# Fitting a minibinder to a Crp/Fnr family regulator

Our target is a Crp/Fnr family transcriptional regulator from an unclassified Lebetimonas, possibly just one domain of it.

Here is the target: MNFKEIFLFKNLDDKDINEIKNFIIVKNLKKEDIVFYEKEEPHYLHLLIEGIARVYKVDNKGNELIIHKFFAPSLIAELANFEKMPYPANCAMESDGIILKIEFEKFKKFLKKGDVLVKKGLL

And here is the starting binder, 63 residues long: MDIKFKVEDSKIIAEKVSKDYYKVKEIDSDDDNLKILMFFRLDDKIVVFDAVNGGIYLVTLKE

The two are predicted to dock like this:
Amino acid sequence: MNFKEIFLFKNLDDKDINEIKNFIIVKNLKKEDIVFYEKEEPHYLHLLIEGIARVYKVDNKGNELIIHKFFAPSLIAELANFEKMPYPANCAMESDGIILKIEFEKFKKFLKKGDVLVKKGLL
Amino acid sequence: MDIKFKVEDSKIIAEKVSKDYYKVKEIDSDDDNLKILMFFRLDDKIVVFDAVNGGIYLVTLKE
């Protein structure tokens, strides 16, 4: 996959694109592939760029209770990363799709270095 | 407590949901299709993922 074609990175130059490749993993996933399990530590931001994902819990009988569906483009369960909490539910693909696994701490470090992305913000 | 931001010609009202993460509540913009995927604080700046026009932006907060 060409990182420059990824919608959310279109304003990054070649230098920045080459750098993000070091901490972003492109996952081409099939329907029913697992994205993350409940109780996993949130080391990655999961960015859904194609397809549909579901977040769900499993009851005592093994039935899935769907909590939410995410439609690309979307982040999935990113609050876990910011709160440094284990994922509270499972996530699996509802369709074929593509997820970027972005190493969260390296991503934040990359963003702190870049001045090229600055825009004015006023209150 | 809601926090107000201005990014170019848009006014954004967001709710703080964690120390560094905000949930966008309202966007007052001439662009009716403006949608933000991510709105979080990184030091003295806010990181914005623009879902409609694309791109990652760092926005300096002004009071």

The site on the target includes helical residues F7 to K10, E78 to E83 and F107 to K112, a patch around P73 and L75, and the tail from V116 to L123. The binder lays its sixth strand alongside that tail.

Every structure and every change in binding here is a computer's prediction, with nothing measured. Mutations are always in the binder, and each variant is built on and compared with the best design so far, the incumbent.

## 1. V7D, I56V, L58M and T60M

What V7D, I56V, L58M and T60M produce is weaker predicted binding. In the incumbent, I56 rests against target F9, F107 and L117, while L58 and T60 pair their backbones with the target's tail. The variant has no reliable placement, so we cannot see what breaks. Altering three residues of that pairing strand may be too much. We keep the starting design.

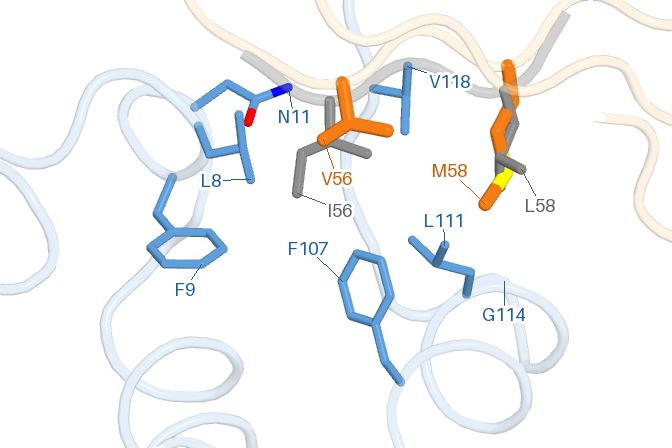
I56V and L58M near target L8, F9, F107 and L111, with old side chains in gray, new ones in orange and target residues in blue. The close-ups each come from a single predicted structure, whose polar contacts are dashed; only those that persist from model to model count as bonds in the text.

## 2. V17I and M38T

The binder bearing V17I and M38T is predicted to stick to the target worse than the incumbent. V17 only grazes target L79 and E83, while M38 lies against target L45 and L75. Isoleucine adds bulk, and threonine is shorter and more polar than methionine. With the complex uncertain, we cannot blame either, and the pair is set aside.

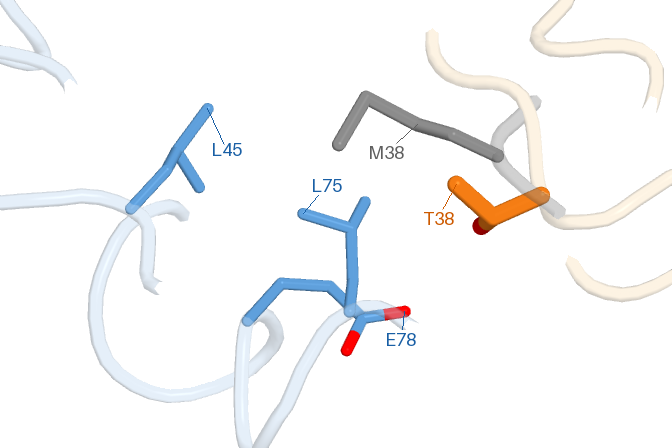
M38T with target L45, L75 and E78.

## 3. V7I, F49L, V52Q and L58K

Adding V7I, F49L, V52Q and L58K should make binding tighter, says the prediction. Look at position 58. Lysine keeps leucine's backbone hydrogen bonds to target L117 and K119, and adds a bond to the backbone of target L111. That residue sits near a helix end, where free carbonyls can welcome an amine.

Meanwhile, L49 keeps target L8 but loses F107, I7 still skims target K120, and Q52 finds no lasting partner. The lysine is a plausible explanation, though it isn't isolated. All four go into the new incumbent.

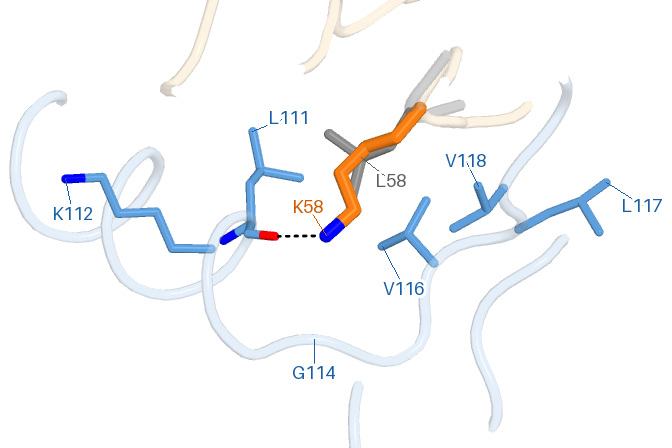
L58K with target L111, K112, L117 and V118.

## 4. K6M, Y21F, I56Y and T60W

Think of K6M, Y21F, I56Y and T60W as a large predicted downgrade to binding. Y21F removes the hydroxyl that bonds to target E78. I56Y puts a ring where isoleucine nestles among target L8, F9, F107 and V116, and positions 6 and 60 both pair with the tail. Crowding is possible, but no trustworthy structure emerges to show it. The incumbent stays.

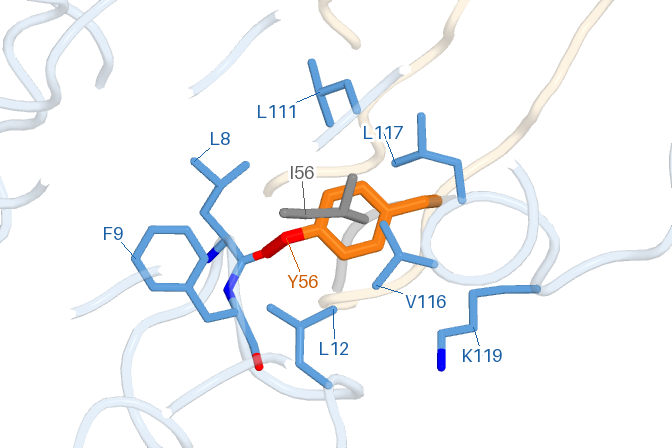
I56Y with target L8, F9, L111 and V116.

## 5. L37Y and Y57H

The L37Y and Y57H variant is one to drop, with far weaker predicted binding. L37 sits against target F7 and P73, and Y57 against target L117 and K119. Tyrosine may be too large for the first spot, and histidine offers less nonpolar surface at the second. Both are guesses, since the variant's position on the target is unresolved.

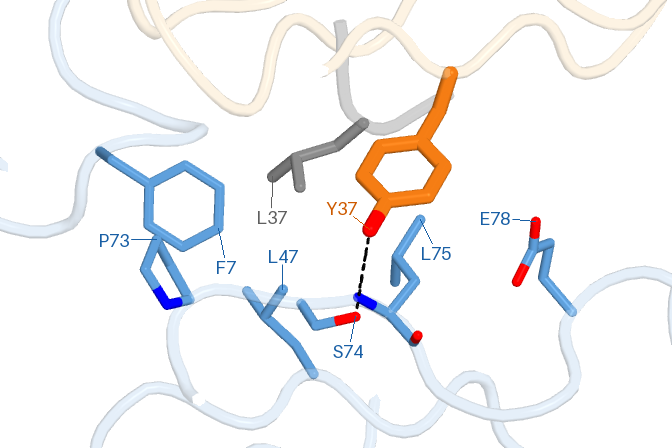
L37Y with target F7, P73, S74 and L75.

## 6. I3R and F5L

According to the prediction, I3R and F5L make the binder worse at holding the target. F5 leans on target L123 and I3 brushes it, but neither replacement keeps a stable contact. The backbone bond from binder K6 to target L122 goes too, suggesting that nonpolar cover helps hold the tail's tip in place. We keep neither mutation.

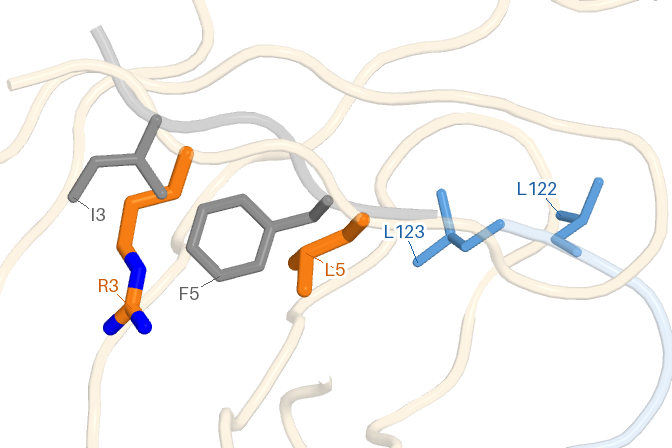
F5L and I3R with target L122 and L123.

## 7. F40Y and E63Q

What F40Y and E63Q produce is essentially unaltered predicted binding. Tyrosine keeps phenylalanine's contact with target F82 and also reaches target K108 and L111. Position 63 stays out of the interface. Elsewhere, binder L49 regains target F107, while binder F5 loses target L123. The gains and losses may cancel, and the incumbent stands.

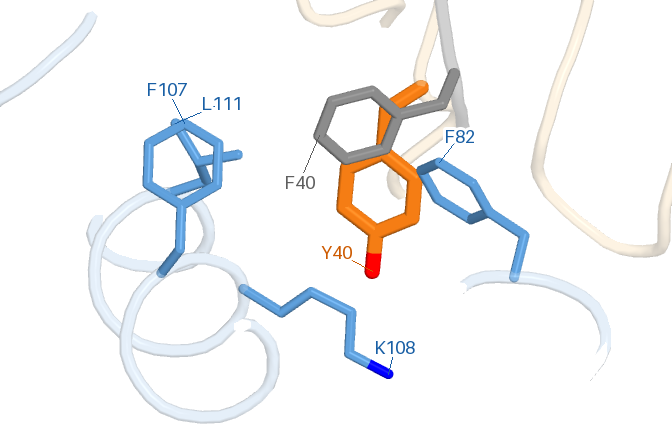
F40Y with target F82, F107, K108 and L111.

## 8. K45L and L49Y

The binder bearing K45L and L49Y is expected to stick far worse than the incumbent. K45 hardly reaches target V118, while L49 rests on target L8. The starting design had phenylalanine at 49, so a ring can fit, but a hydroxyl may be unwelcome in such greasy surroundings. There is no dependable complex to check this against, and we discard both.

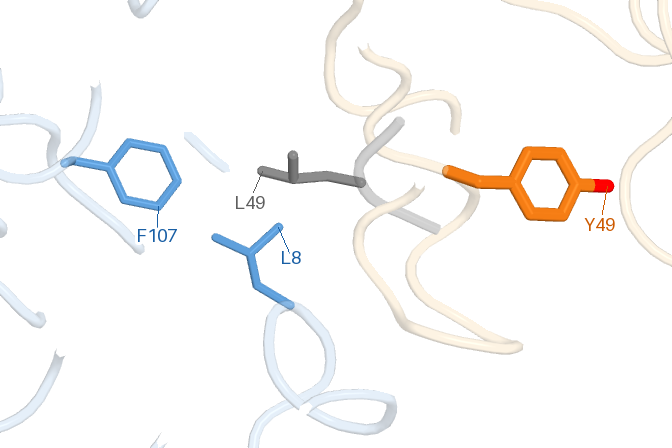
L49Y with target L8 and F107.

## 9. K6R, L37I, D50S and K58Y

Adding K6R, L37I, D50S and K58Y should make modelled binding much weaker. Tyrosine lacks the amine that K58 offers to the backbone of target L111. L37I changes the shape presented to target F7 and P73, K6 pairs with target L122, and D50 is marginal. The variant cannot be placed with confidence, so the cause stays open and the incumbent remains.

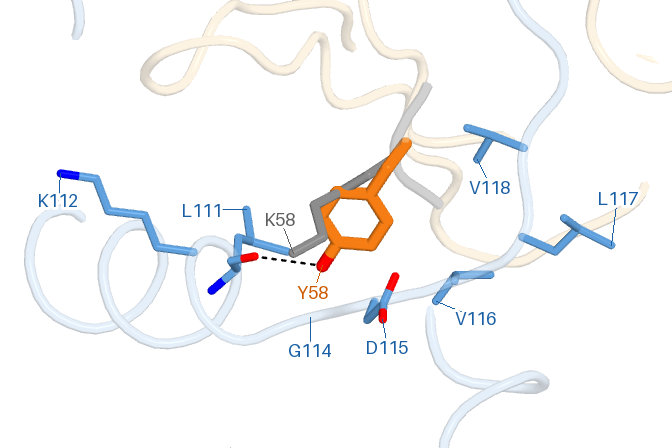
K58Y with target L111, K112, L117 and V118.

## 10. K23R and T60W

Think of K23R and T60W as a steep downgrade in predicted binding. K23 has no regular target partner, whereas T60 makes backbone bonds to target K119 and G121. Both variants containing T60W fare badly and lack a clear binding geometry. Tryptophan may disturb the strand pairing, though it never comes alone. Neither mutation is kept.

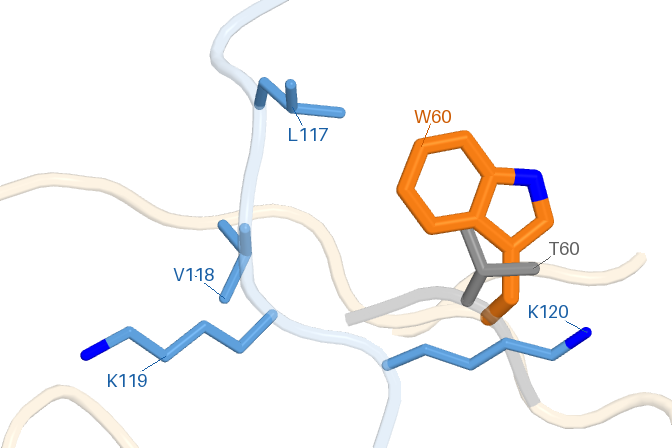
T60W with target L117, V118, K119 and K120.

## 11. K35E and K58M

The K35E and K58M variant is a drop, predicted to bind far worse. Methionine resembles lysine in shape but cannot donate a side-chain hydrogen bond to target L111. That fits a role for the amine. However, K35E also reverses a charge near target P73, and no credible complex is available to separate the effects.

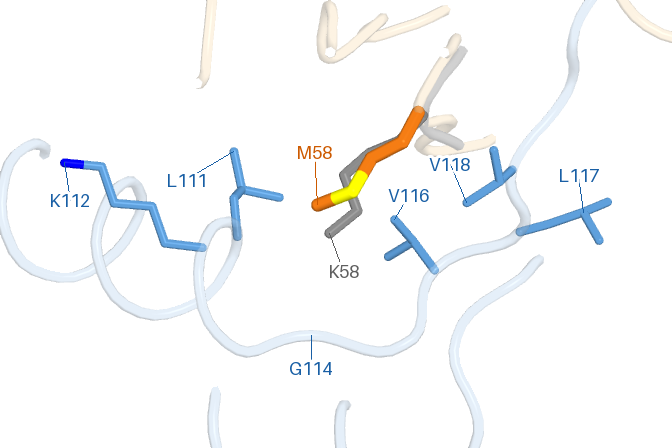
K58M with target L111, K112, G114 and V118.

## 12. F39V and N53E

According to the prediction, F39V and N53E make the binder better at holding the target. Position 39 has no consistent target contact before or after. N53 has a backbone hydrogen bond with target K10, whereas E53 only brushes target K10, N11 and K119. An acid near those lysines could help, and binder L37 and L49 pick up target L75 and F107. But other contacts vanish, so the gain is not clearly explained. Both mutations join the incumbent.

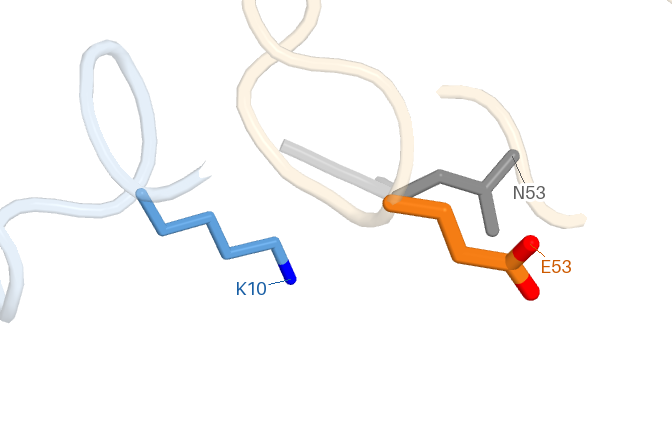
N53E with target K10.

## 13. K6V, L42F, V59T and L61I

What K6V, L42F, V59T and L61I produce is much weaker predicted binding. L42 fits against target K108, L111 and K112, and phenylalanine loses K108. Along the tail, V6 gives up the backbone bond to target L122, T59 loses target G121, and I61 loses target L123. Even conservative swaps, taken together, appear to loosen this edge. We leave all four behind.

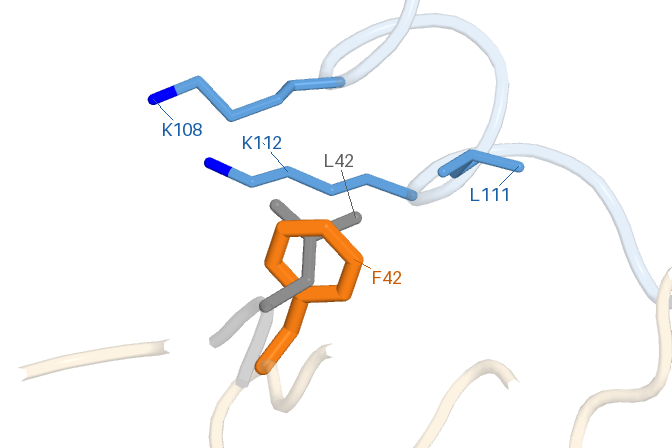
L42F with target K108, L111 and K112.

## 14. V17A and L42E

The binder bearing V17A and L42E is predicted to hold on far worse than the incumbent. You might expect glutamate to suit two target lysines, yet it keeps only K112, losing K108 and L111. Lysine has a long hydrocarbon stem, and leucine probably suits those stems better. A17 makes only glancing contact with target L79 and E83. The incumbent is unchanged.

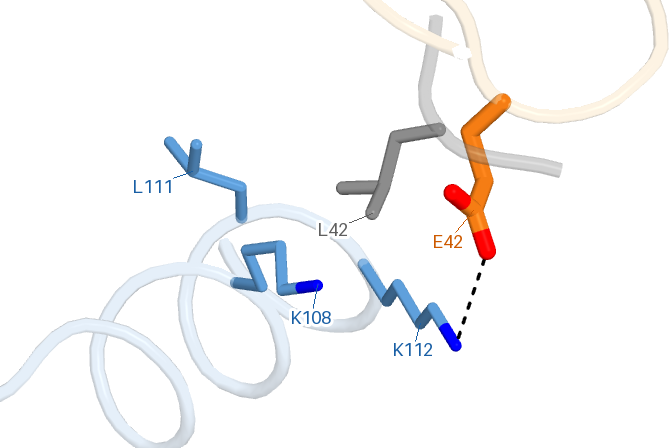
L42E with target K108, L111 and K112.

## 15. Y21Q and L42N

Adding Y21Q and L42N should make computed binding far weaker. Y21Q removes a ring that lies on target E78 and F82, along with its hydroxyl bond to E78. L42N puts a small polar group where leucine meets target L111. Losing nonpolar surface at both places is a likely cause, though the variant's placement is too uncertain to confirm it. We reject the pair.

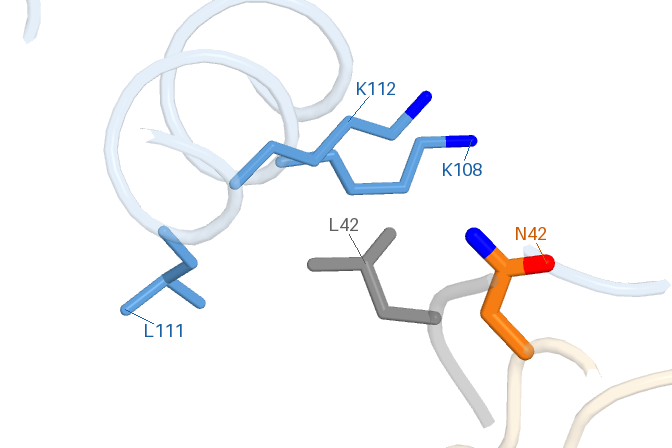
L42N with target K108, L111 and K112, the variant overlaid on the earlier design's pose.

## 16. D43E and I56A

Think of D43E and I56A as a downgrade to predicted binding. I56 now touches target L8, F107, L111 and V118. Alanine loses these, though it touches target L117 and still pairs with the tail's backbone. E43 stays against target K112 but loses aspartate's salt bridge. Either an underfilled pocket or the missing ion pair could explain the loss, and we keep neither mutation.

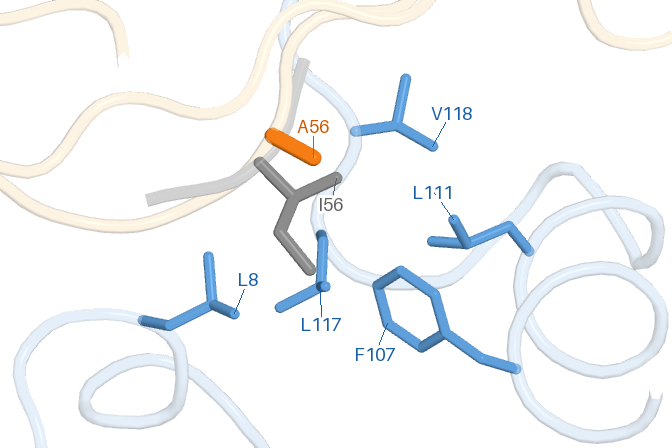
I56A with target L8, F107, L111, L117 and V118.

## 17. L42K, G54L, L61F and K62I

The L42K, G54L, L61F and K62I variant is one to discard, with far weaker predicted binding. L42K brings positive charge up to target K108 and K112. G54L may strain a loop whose backbone bonds to target N11, and L61 and K62 both rest on target L123. No convincing complex forms in the model, so these remain suspects.

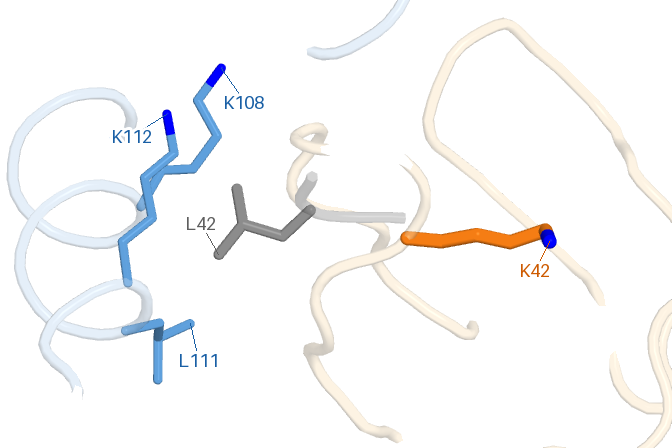
L42K with target K108, L111 and K112, the variant superimposed on the earlier design's pose.

## 18. M38T and Y57I

According to the prediction, M38T and Y57I make the binder better at holding the target. Methionine spreads over target L45, L75, E78 and F82. Threonine keeps L75 and hydrogen-bonds to E78, a polar match that may repay the lost surface. I57 retains the contact with target K119, and binder E53 gains a salt bridge to target K10.

Recall that M38T fares worse alongside V17I in the starting design, so its companion or the background evidently matters. Both mutations are carried forward.

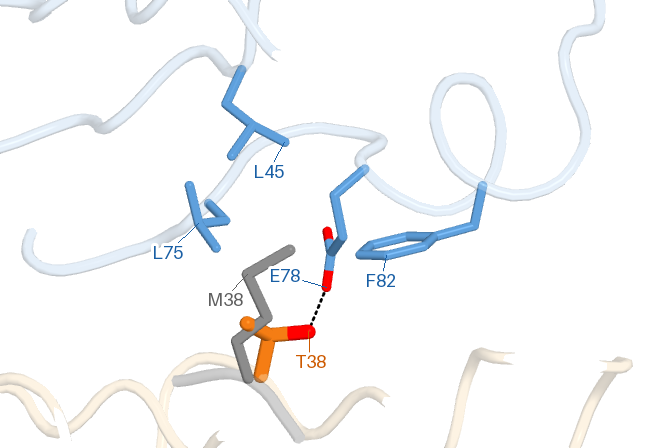
M38T with target L45, L75, E78 and F82.

## 19. Y21F, A51V, Q52F and I57M

What Y21F, A51V, Q52F and I57M produce is far weaker predicted binding. F21 still lies on target E78, L79 and F82 but cannot hydrogen-bond to E78, and F52 loses the backbone bond to target K10. V51 and M57 keep their predecessors' contacts, while binder K58 loses its packing against target L111. The missing hydrogen bonds are plausible causes, though neither is isolated. The incumbent stays.

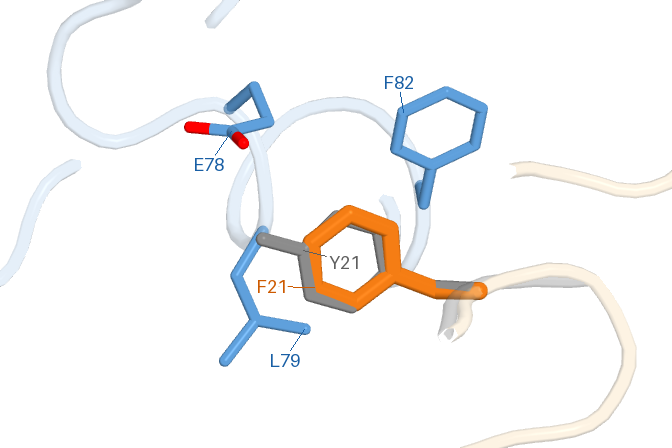
Y21F with target E78, L79 and F82.

## What this target wants

The overall best is variant 18, predicted to bind far better than the start, with a confidently modelled interface. It carries V7I, M38T, F39V, F49L, V52Q, N53E, Y57I and L58K.

Here is its sequence: MDIKFKIEDSKIIAEKVSKDYYKVKEIDSDDDNLKILTVFRLDDKIVVLDAQEGGIIKVTLKE

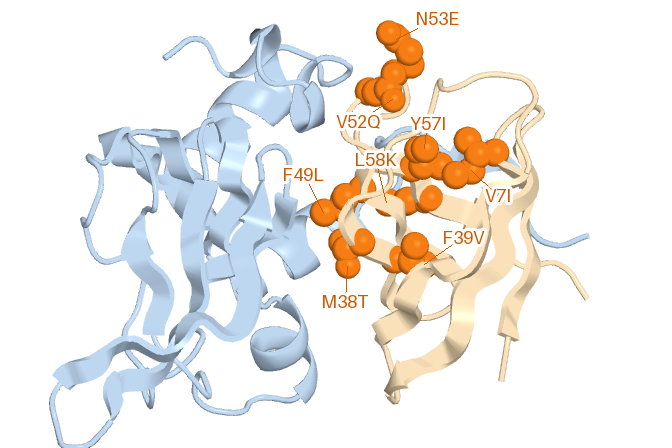
The whole final complex, with the target pale blue, the binder pale orange and side chains that differ from the start as orange spheres.

The predictions favor a nonpolar center of well-sized side chains: binder L37 on target F7 and P73, L49 and I56 on target L8 and F107, and an aromatic ring at 40 on target F82. At 42 they favor leucine, against target L111 and the neighboring lysines.

They also favor a strand paired with the target's tail, with binder K58 bonding to the backbone of target L111 and K113. Around the rim, they favor hydroxyls on binder Y21 and T38 for target E78 and on S18 for target E83. Binder acids E8, D43 and E53 meet target K119, K112 and K10, respectively.

What should we avoid? Because mutations come in groups, these are patterns rather than isolated effects. The predictions disfavor charged, polar or aromatic replacements at 42, tyrosine at 37, 49 or 56, shrinking I56, and bulk at 60. They also disfavor removing the Y21 hydroxyl or the K58 amine, and loosening the hold on the tip of the target's tail.